Student: The target is the OCT domain of the GTPase Obg from Lactococcus lactis subsp. lactis.

Target sequence: GFEEEEKPFKVSRDDDGGWRLSGDKIERLFIMTNFDHDESVMKFARQMRAMGVDETLRSMGAKDGDYVRIQKFEFEFVD

Starting nanobody, numbered sequentially along the chain: QVQLVESGGGLVQPGGSLRLSCAASGFTSSESVDTWVRQAPGKGPEWIATIFDGGFRIYADSTKGRFTISRDNAKNTLYLQMTSLKPEDTALYYCARTEYDEDSGEIEHYRGPGTQVTVSS

This is the structural model for those sequences.
């Protein structure tokens, strides 16, 4: 490729067409997030935006309602 | 002068549907996390769903597949579409917003007074 930048996550497709995120940094973020606590959730949201997860998925063609998965967690993409 | 106000609750039969709204006013931040929480009598608060500024939403297992969280940014309104309602869904439902305040560098928490949902025949 023309870029030598390493991203903090990698994107692949599951067999059903869902989007799969992987990588040490993003997986650790999910393991350590407690979704019952507002401060933890806000830090998670800010880190996801900082890594450019939504922008990367949107640029790759993700549509509203597509499943986005990491380890055992499943989100829905919002466009 | 910020405010969150829920509406759309009421009495519904099992198997029924309701759409809850949460009108937000006075907020100026572009970074927020919006959440629906419910609390049944004698129980602690139960997280239901969260929608992130940044393009994602996630649901608690107990309501996944039956409830849908959405947000209309033009109307500053958060929604919870509930279907296949059960008596166990009877609770006070309230919205909550968490925002990052760039001026203070702190996370600010807001919640509405809630709207009652009662599922009973």
């Amino acid at each position: 490729g023309f870029e030598e930048e390493e991203k903090p996550f990698k994107v692949s497709r599951d067999d059903d067409g869902g989007w799969r995120l992987s990588g040490d940094k993003i997986e650790r973020l999910f393991i350590m997030t407690n979704f019952d606590h507002d401060e933890s959730v806000m830090k998670f949201a800010r880190q996801m935006r900082a890594m450019g997860v939504d922008e990367t998925l949107r640029s790759m063609g993700a549509k509203d309602g597509d499943y986005v998965r990491i380890q055992k967690f499943e989100f829905e993409f919002v466009d | 002068q910020v405010q969150l106000v829920e509406s759309g609750g009421g009495l519904v039969q099992p198997g029924g549907s309701l759409r809850l709204s949460c009108a937000a006013s006075g907020f100026t931040s572009s970074e927020s996390v919006d959440t629906w929480v419910r609390q049944a009598p004698g129980k602690g608060p139960e997280w239901i769903a969260t929608i992130f500024d940044g393009g994602f939403r996630i649901y608690a297992d107990s309501t996944k597949g039956r409830f849908t969280i959405s947000r209309d940014n033009a109307k500053n309104t958060l929604y919870l579409q509930m279907t296949s309602l059960k008596p166990e869904d009877t609770a006070l439902y309230y919205c909550a917003r968490t925002e990052y305040d760039e001026d203070s560098g702190e996370i600010e928490h807001y919640r509405g007074p809630g709207t009652q949902v009662t599922v009973s025949s």

All structures and outcomes here are predictions, not measurements.

What does the first trial, F52I+G55T+R57K in the binder's CDR2, do?

Tutor: Predicted binding is weaker. The smaller I52 keeps target A45 but loses V41, F44 and F75. K57 lacks arginine's salt bridges to target D64 and E76, while T55 adds a hydrogen bond to target D54. The losses may outweigh the gains, and the starting design remains the baseline.

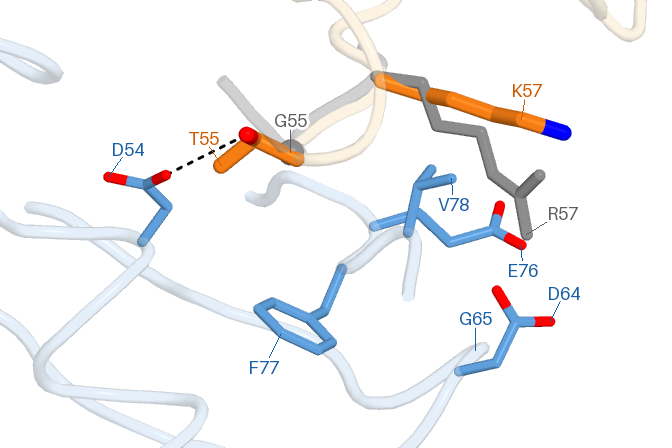
R57K and G55T near target D54, D64 and E76, with old side chains gray, new ones orange and target residues blue. Here and below, any dashes link polar atoms that lie close in one sampled model; the text goes by what most predictions agree on, which may be fewer bonds.

Student: What about E31Q+G55L+R57Y?

Tutor: This is predicted to impair binding. It removes the charges that paired CDR1's E31 with target R46 and R49, and binder R57 with target D64 and E76. No reliable bound arrangement emerges, so the new contacts are unknown.

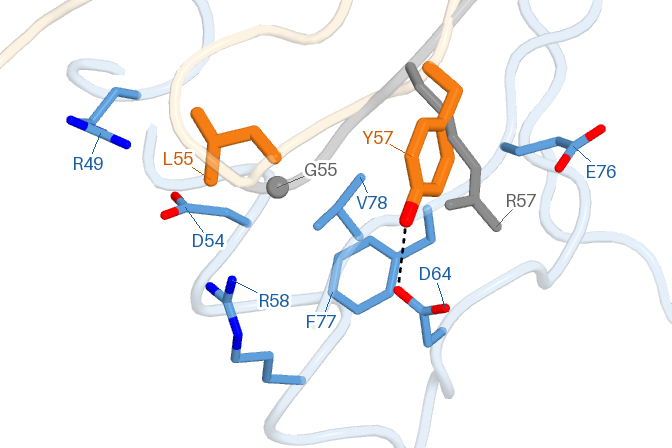
R57Y and G55L beside target D54, D64, E76 and V78.

Student: And T98N+E99Y, in CDR3?

Tutor: Computed binding is about level. N98 adds target D38 to threonine's contact with M42, but binder position 99 only grazes M42 with either side chain, so the ring seems to find little use. Neither swap is kept.

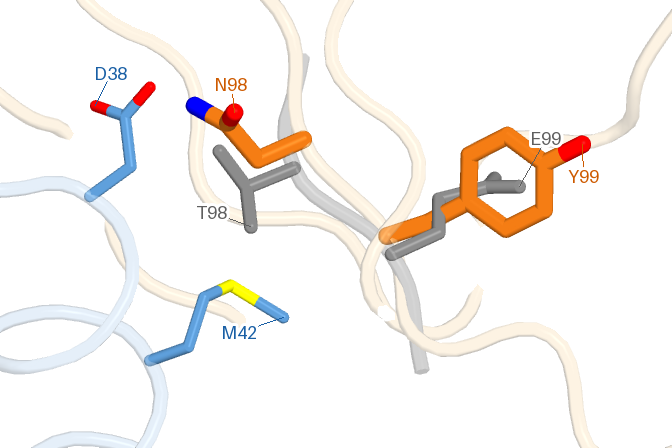
T98N and E99Y with target D38 and M42.

Student: How does G55S+F56Y+R57K fare?

Tutor: It is expected to be a weaker binder. Binder F56 sat in a largely hydrophobic target pocket that includes M48, V53, L57, F75 and F77. A hydroxyl might be awkward there, but the complex is too uncertain to blame any one swap.

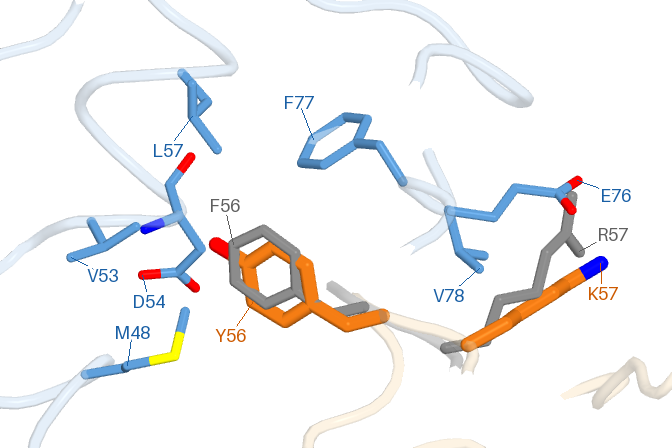
F56Y and R57K with target M48, V53, L57 and E76.

Student: What happens with F52I+H109S?

Tutor: The modelled interface improves, making this the baseline. I52 holds target F44 and A45 while giving up V41 and F75, and binder W47 now meets target F35. In CDR3, S109 preserves histidine's hydrogen bond to target D38. Smaller side chains may settle better against this helix, though F52I also appeared in the weaker first trial and cannot take the credit alone.

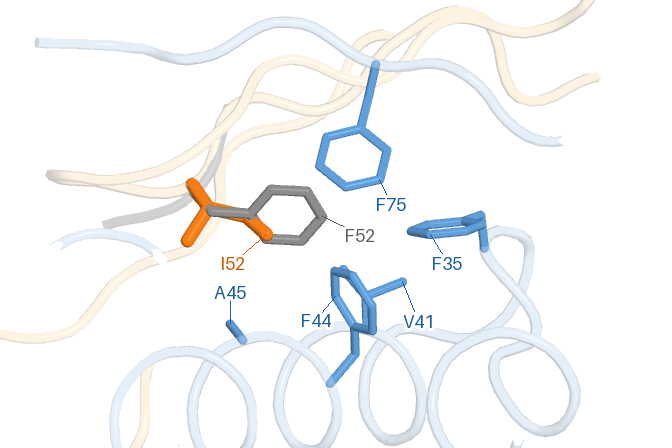
F52I among target F35, V41, F44, A45 and F75.

Student: From there, what does E31W+Y59N do?

Tutor: Predicted binding hardly changes, so the baseline stays. W31 trades glutamate's salt bridge with target R46 for packing against R49, perhaps an even exchange. Binder Y59 only brushed target E76, and N59 finds no lasting partner.

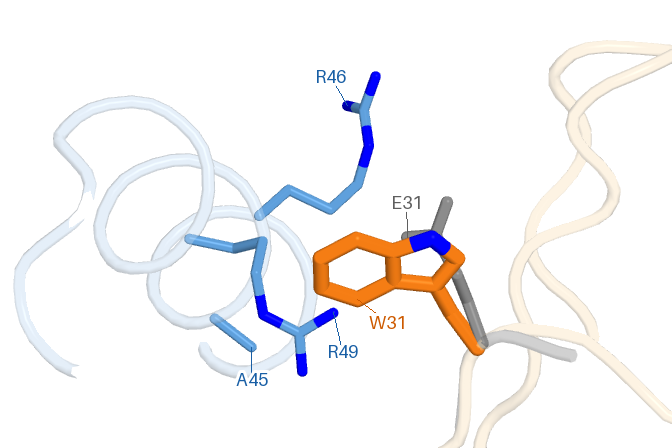
E31W near target A45, R46 and R49.

Student: And S32I+F56Y+R57K?

Tutor: Computed binding is again about the same, and nothing is kept. Binder position 32 stays at the fringe of target M42. Y56 hydrogen-bonds to the target's D54 backbone but loses V53, L57 and V68, apparently trading hydrophobic contact for polar. K57 retains the backbone bond to target E76 without arginine's salt bridges.

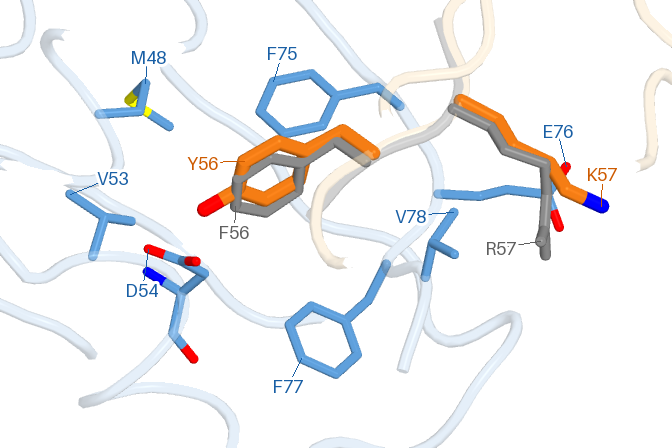
F56Y and R57K with target V53, D54, E76 and V78.

Student: What comes of D53N+G55T+R57K?

Tutor: Predicted binding is slightly stronger, and this becomes the baseline. Binder D53 had no stable partner, whereas N53 hydrogen-bonds to the target's A45 backbone and rests against A45 and R49. T55 keeps glycine's backbone bond to target V78 and adds packing with D54 and F77. K57 forms a salt bridge with target E76, though arginine's bridge to D64 is gone. The added contacts plausibly outweigh that loss.

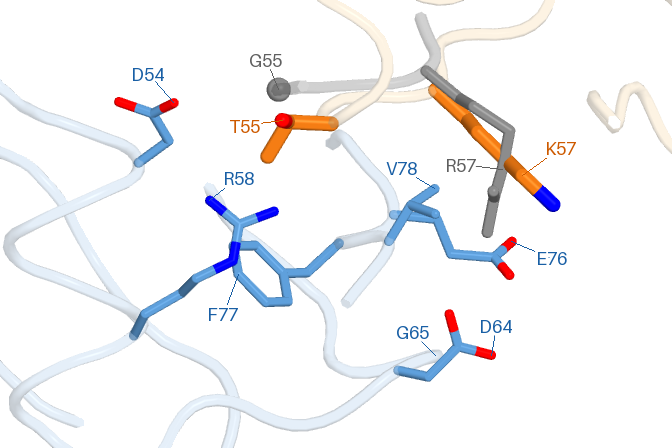
R57K and G55T beside target D54, D64, E76 and F77.

Student: How about V33Y+K57V+I107D?

Tutor: Computed binding goes down. Y33 gains a hydrogen bond to target D38, and CDR3's D107 exchanges contact with target E39 for a salt bridge to R46. However, the short, neutral V57 loses the salt bridge to target E76 and contact with V78, which may contribute to the decline.

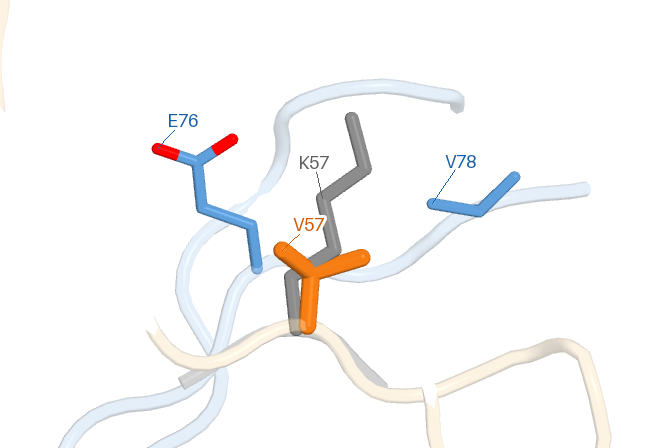
K57V next to target E76 and V78.

Student: What is the outcome of F56Y+I58T+T98V?

Tutor: It is expected to bind much like the baseline, which stands. Y56 hydrogen-bonds to target D54, T58 touches target F75 as isoleucine did, and V98 reaches target D38 and E39 besides M42. Possibly offsetting this, binder I52 loses target F44 and binder N53 loses target A45.

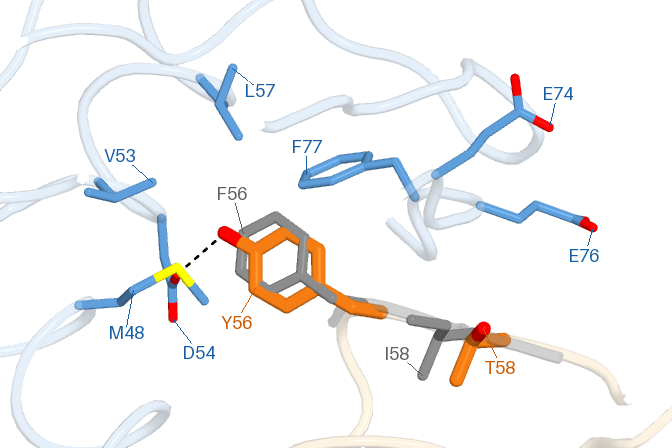
F56Y and I58T with target M48, D54, L57 and E74.

Student: And S29F+F56Y+T98V?

Tutor: The modelled interface deteriorates. Neither serine nor phenylalanine at CDR1 position 29 engages the target steadily. Y56 again bonds to target D54 and V98 adds target D38, while binder N53 loses target A45 and R49. The contacts do not clearly explain why this fares worse than the previous trial.

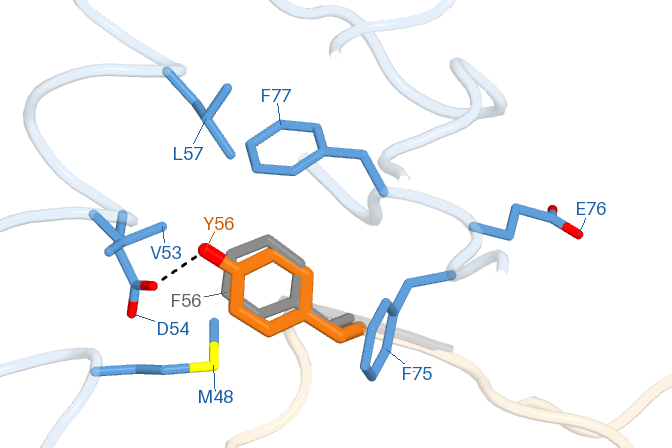
F56Y among target M48, D54, L57, F75 and F77.

Student: What does S30D+V33A do in CDR1?

Tutor: It is predicted to improve binding slightly, and both swaps enter the baseline. Binder S30 had a backbone hydrogen bond to target R49, which D30 merely skims. A33 likewise retains little of valine's packing against target V41 and M42. An acid near arginine could be favorable, but these looser contacts do not account for the gain.

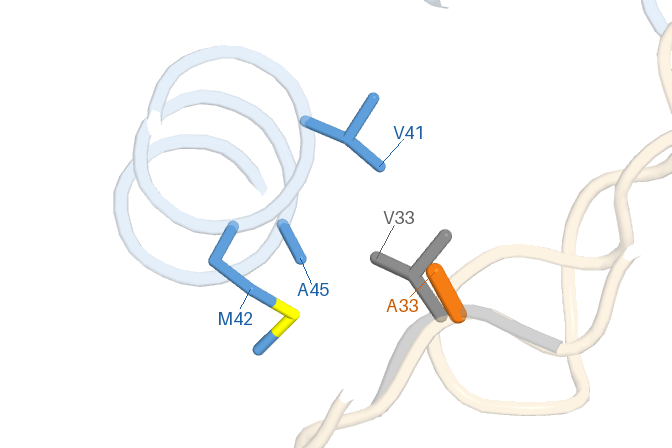
V33A facing target V41, M42 and A45.

Student: How does S32I+F56Y+I58T compare?

Tutor: Predicted binding is weaker. I32 remains peripheral, and T58 adds target F35 to its F75 contact. Y56 hydrogen-bonds to target D54 but gives up V53 and L57, while binder T55 stops packing against D54. The polar gain may not repay the lost packing.

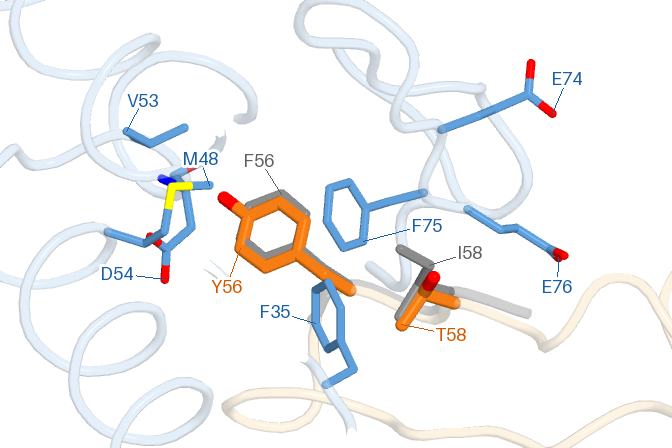
F56Y and I58T near target F35, V53, D54 and F75.

Student: What about D30E+I52W+T98M?

Tutor: Computed binding goes down sharply, with no dependable placement of the binder. Its I52 had fitted against target F35, F44 and A45, and its T98 against target D38 and M42, while D30 was marginal. Bulkier residues, especially tryptophan, might crowd that helix, but the swaps cannot be separated.

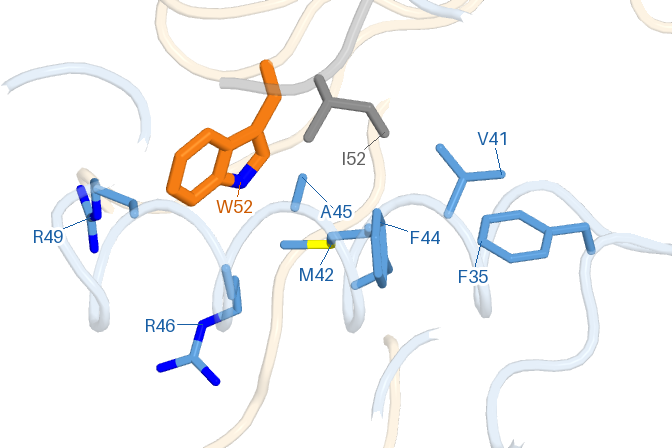
I52W with target F35, V41, F44 and A45.

Student: And T55F+F56L?

Tutor: This is expected to be a weaker binder. F55 loses threonine's hydrogen bond to target R58 and takes over M48 and V53, former partners of binder F56. L56 touches only target V68, F75 and F77. The binder shifts, parting its I52 from target F44 and its N53 from target A45, which suggests the ring is better placed at 56.

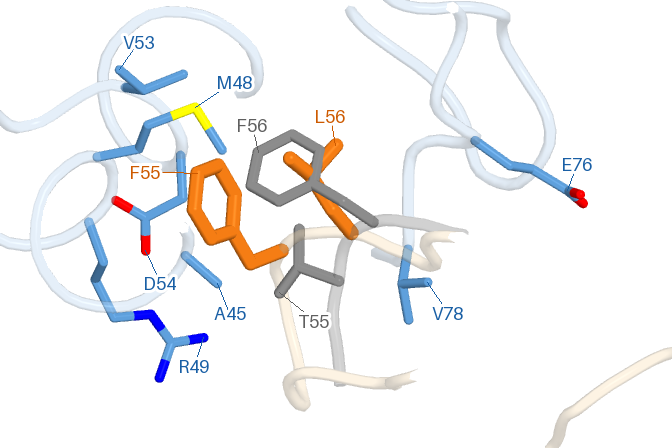
F56L and T55F beside target M48, R49, V53 and D54.

Student: What does T55F+Y100Q give?

Tutor: The modelled interface deteriorates greatly. Q100 keeps tyrosine's contact with target R46 and adds a hydrogen bond to it. F55 again leaves target R58 and F77 for the surface around M48 and V53, and the binder shifts with the same losses at I52 and N53. That repetition points toward T55F, although it is never tested alone.

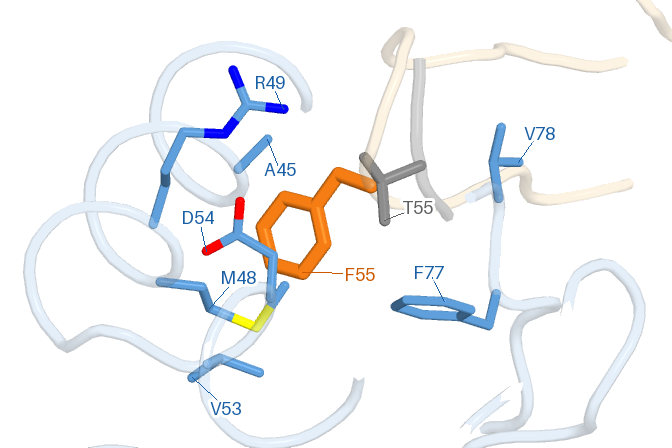
T55F among target A45, M48, R49, V53 and D54.

Student: How about F56Y+K57F?

Tutor: It is predicted to impair binding slightly. Y56 gains a bond to the target's D54 backbone while losing V53 and L57. F57 keeps the backbone bond to target E76, but an uncharged ring cannot replace lysine's salt bridge.

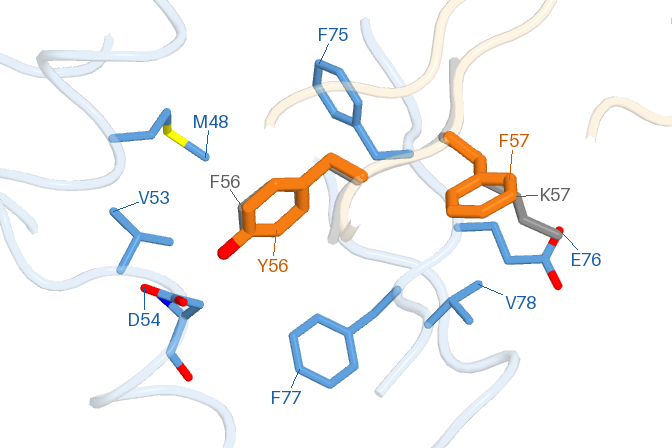
F56Y and K57F with target V53, D54, E76 and V78.

Student: And E31D+T55G?

Tutor: Predicted binding is far weaker. D31 forms salt bridges with target R46 and R49, which E31 only brushed in the baseline. Yet G55 keeps just the backbone bond to target V78, losing D54, R58 and F77, and binder I52 and N53 lose target F44 and A45 respectively. Threonine may brace this loop in a way that flexible glycine cannot.

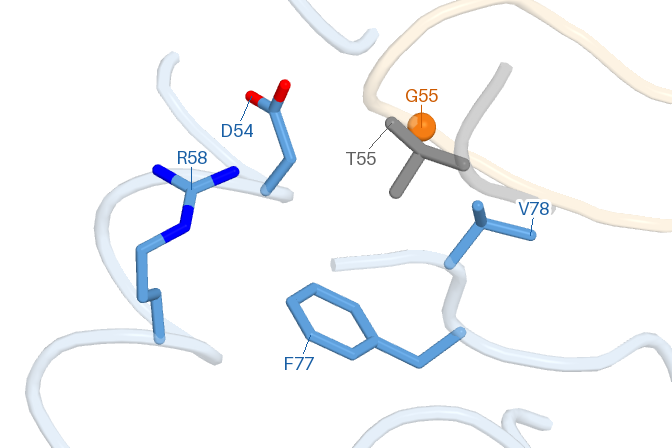
T55G near target D54, R58, F77 and V78.

Student: Which design comes out best overall?

Tutor: The one carrying S30D+V33A+F52I+D53N+G55T+R57K+H109S. It is expected to be a much stronger binder than the start, with moderate confidence in its modelled interface.

Its sequence is: QVQLVESGGGLVQPGGSLRLSCAASGFTSDESADTWVRQAPGKGPEWIATIINGTFKIYADSTKGRFTISRDNAKNTLYLQMTSLKPEDTALYYCARTEYDEDSGEIESYRGPGTQVTVSS

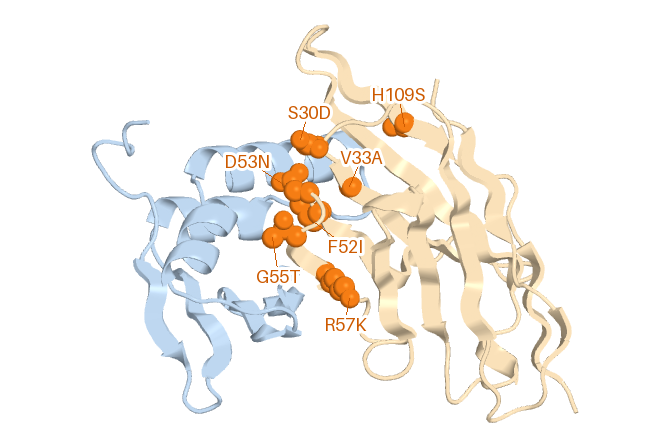
The whole final complex, with the target pale blue, the binder pale orange and side chains that differ from the start as orange spheres.

Student: So what does this target want from a binder?

Tutor: The predictions favor an interface centered on CDR2, with the backbones of binder positions 55 and 57 hydrogen-bonded to target V78 and E76. Between them, phenylalanine at 56 suits the hydrophobic pocket. They favor a small polar threonine at 55 for target D54, R58 and F77, and a positive residue at 57 for target E76. Nearby, binder I58 covers target F75 and framework K64 pairs with target E74.

Against the target helix that includes D38 through R49, they favor a compact hydrophobic I52 and hydrogen bonds from N53 and S109, with binder T98, Y100 and I107 supplying packing. Since the swaps come in groups, these preferences are inferences.

The predictions argue against phenylalanine or a return to glycine at 55, leucine at 56, uncharged residues at 57 and, less certainly, tryptophan at 52. Tyrosine at 56 never accompanies an improvement. An extra hydrogen bond or salt bridge seems to offer little when CDR2 loses its fit.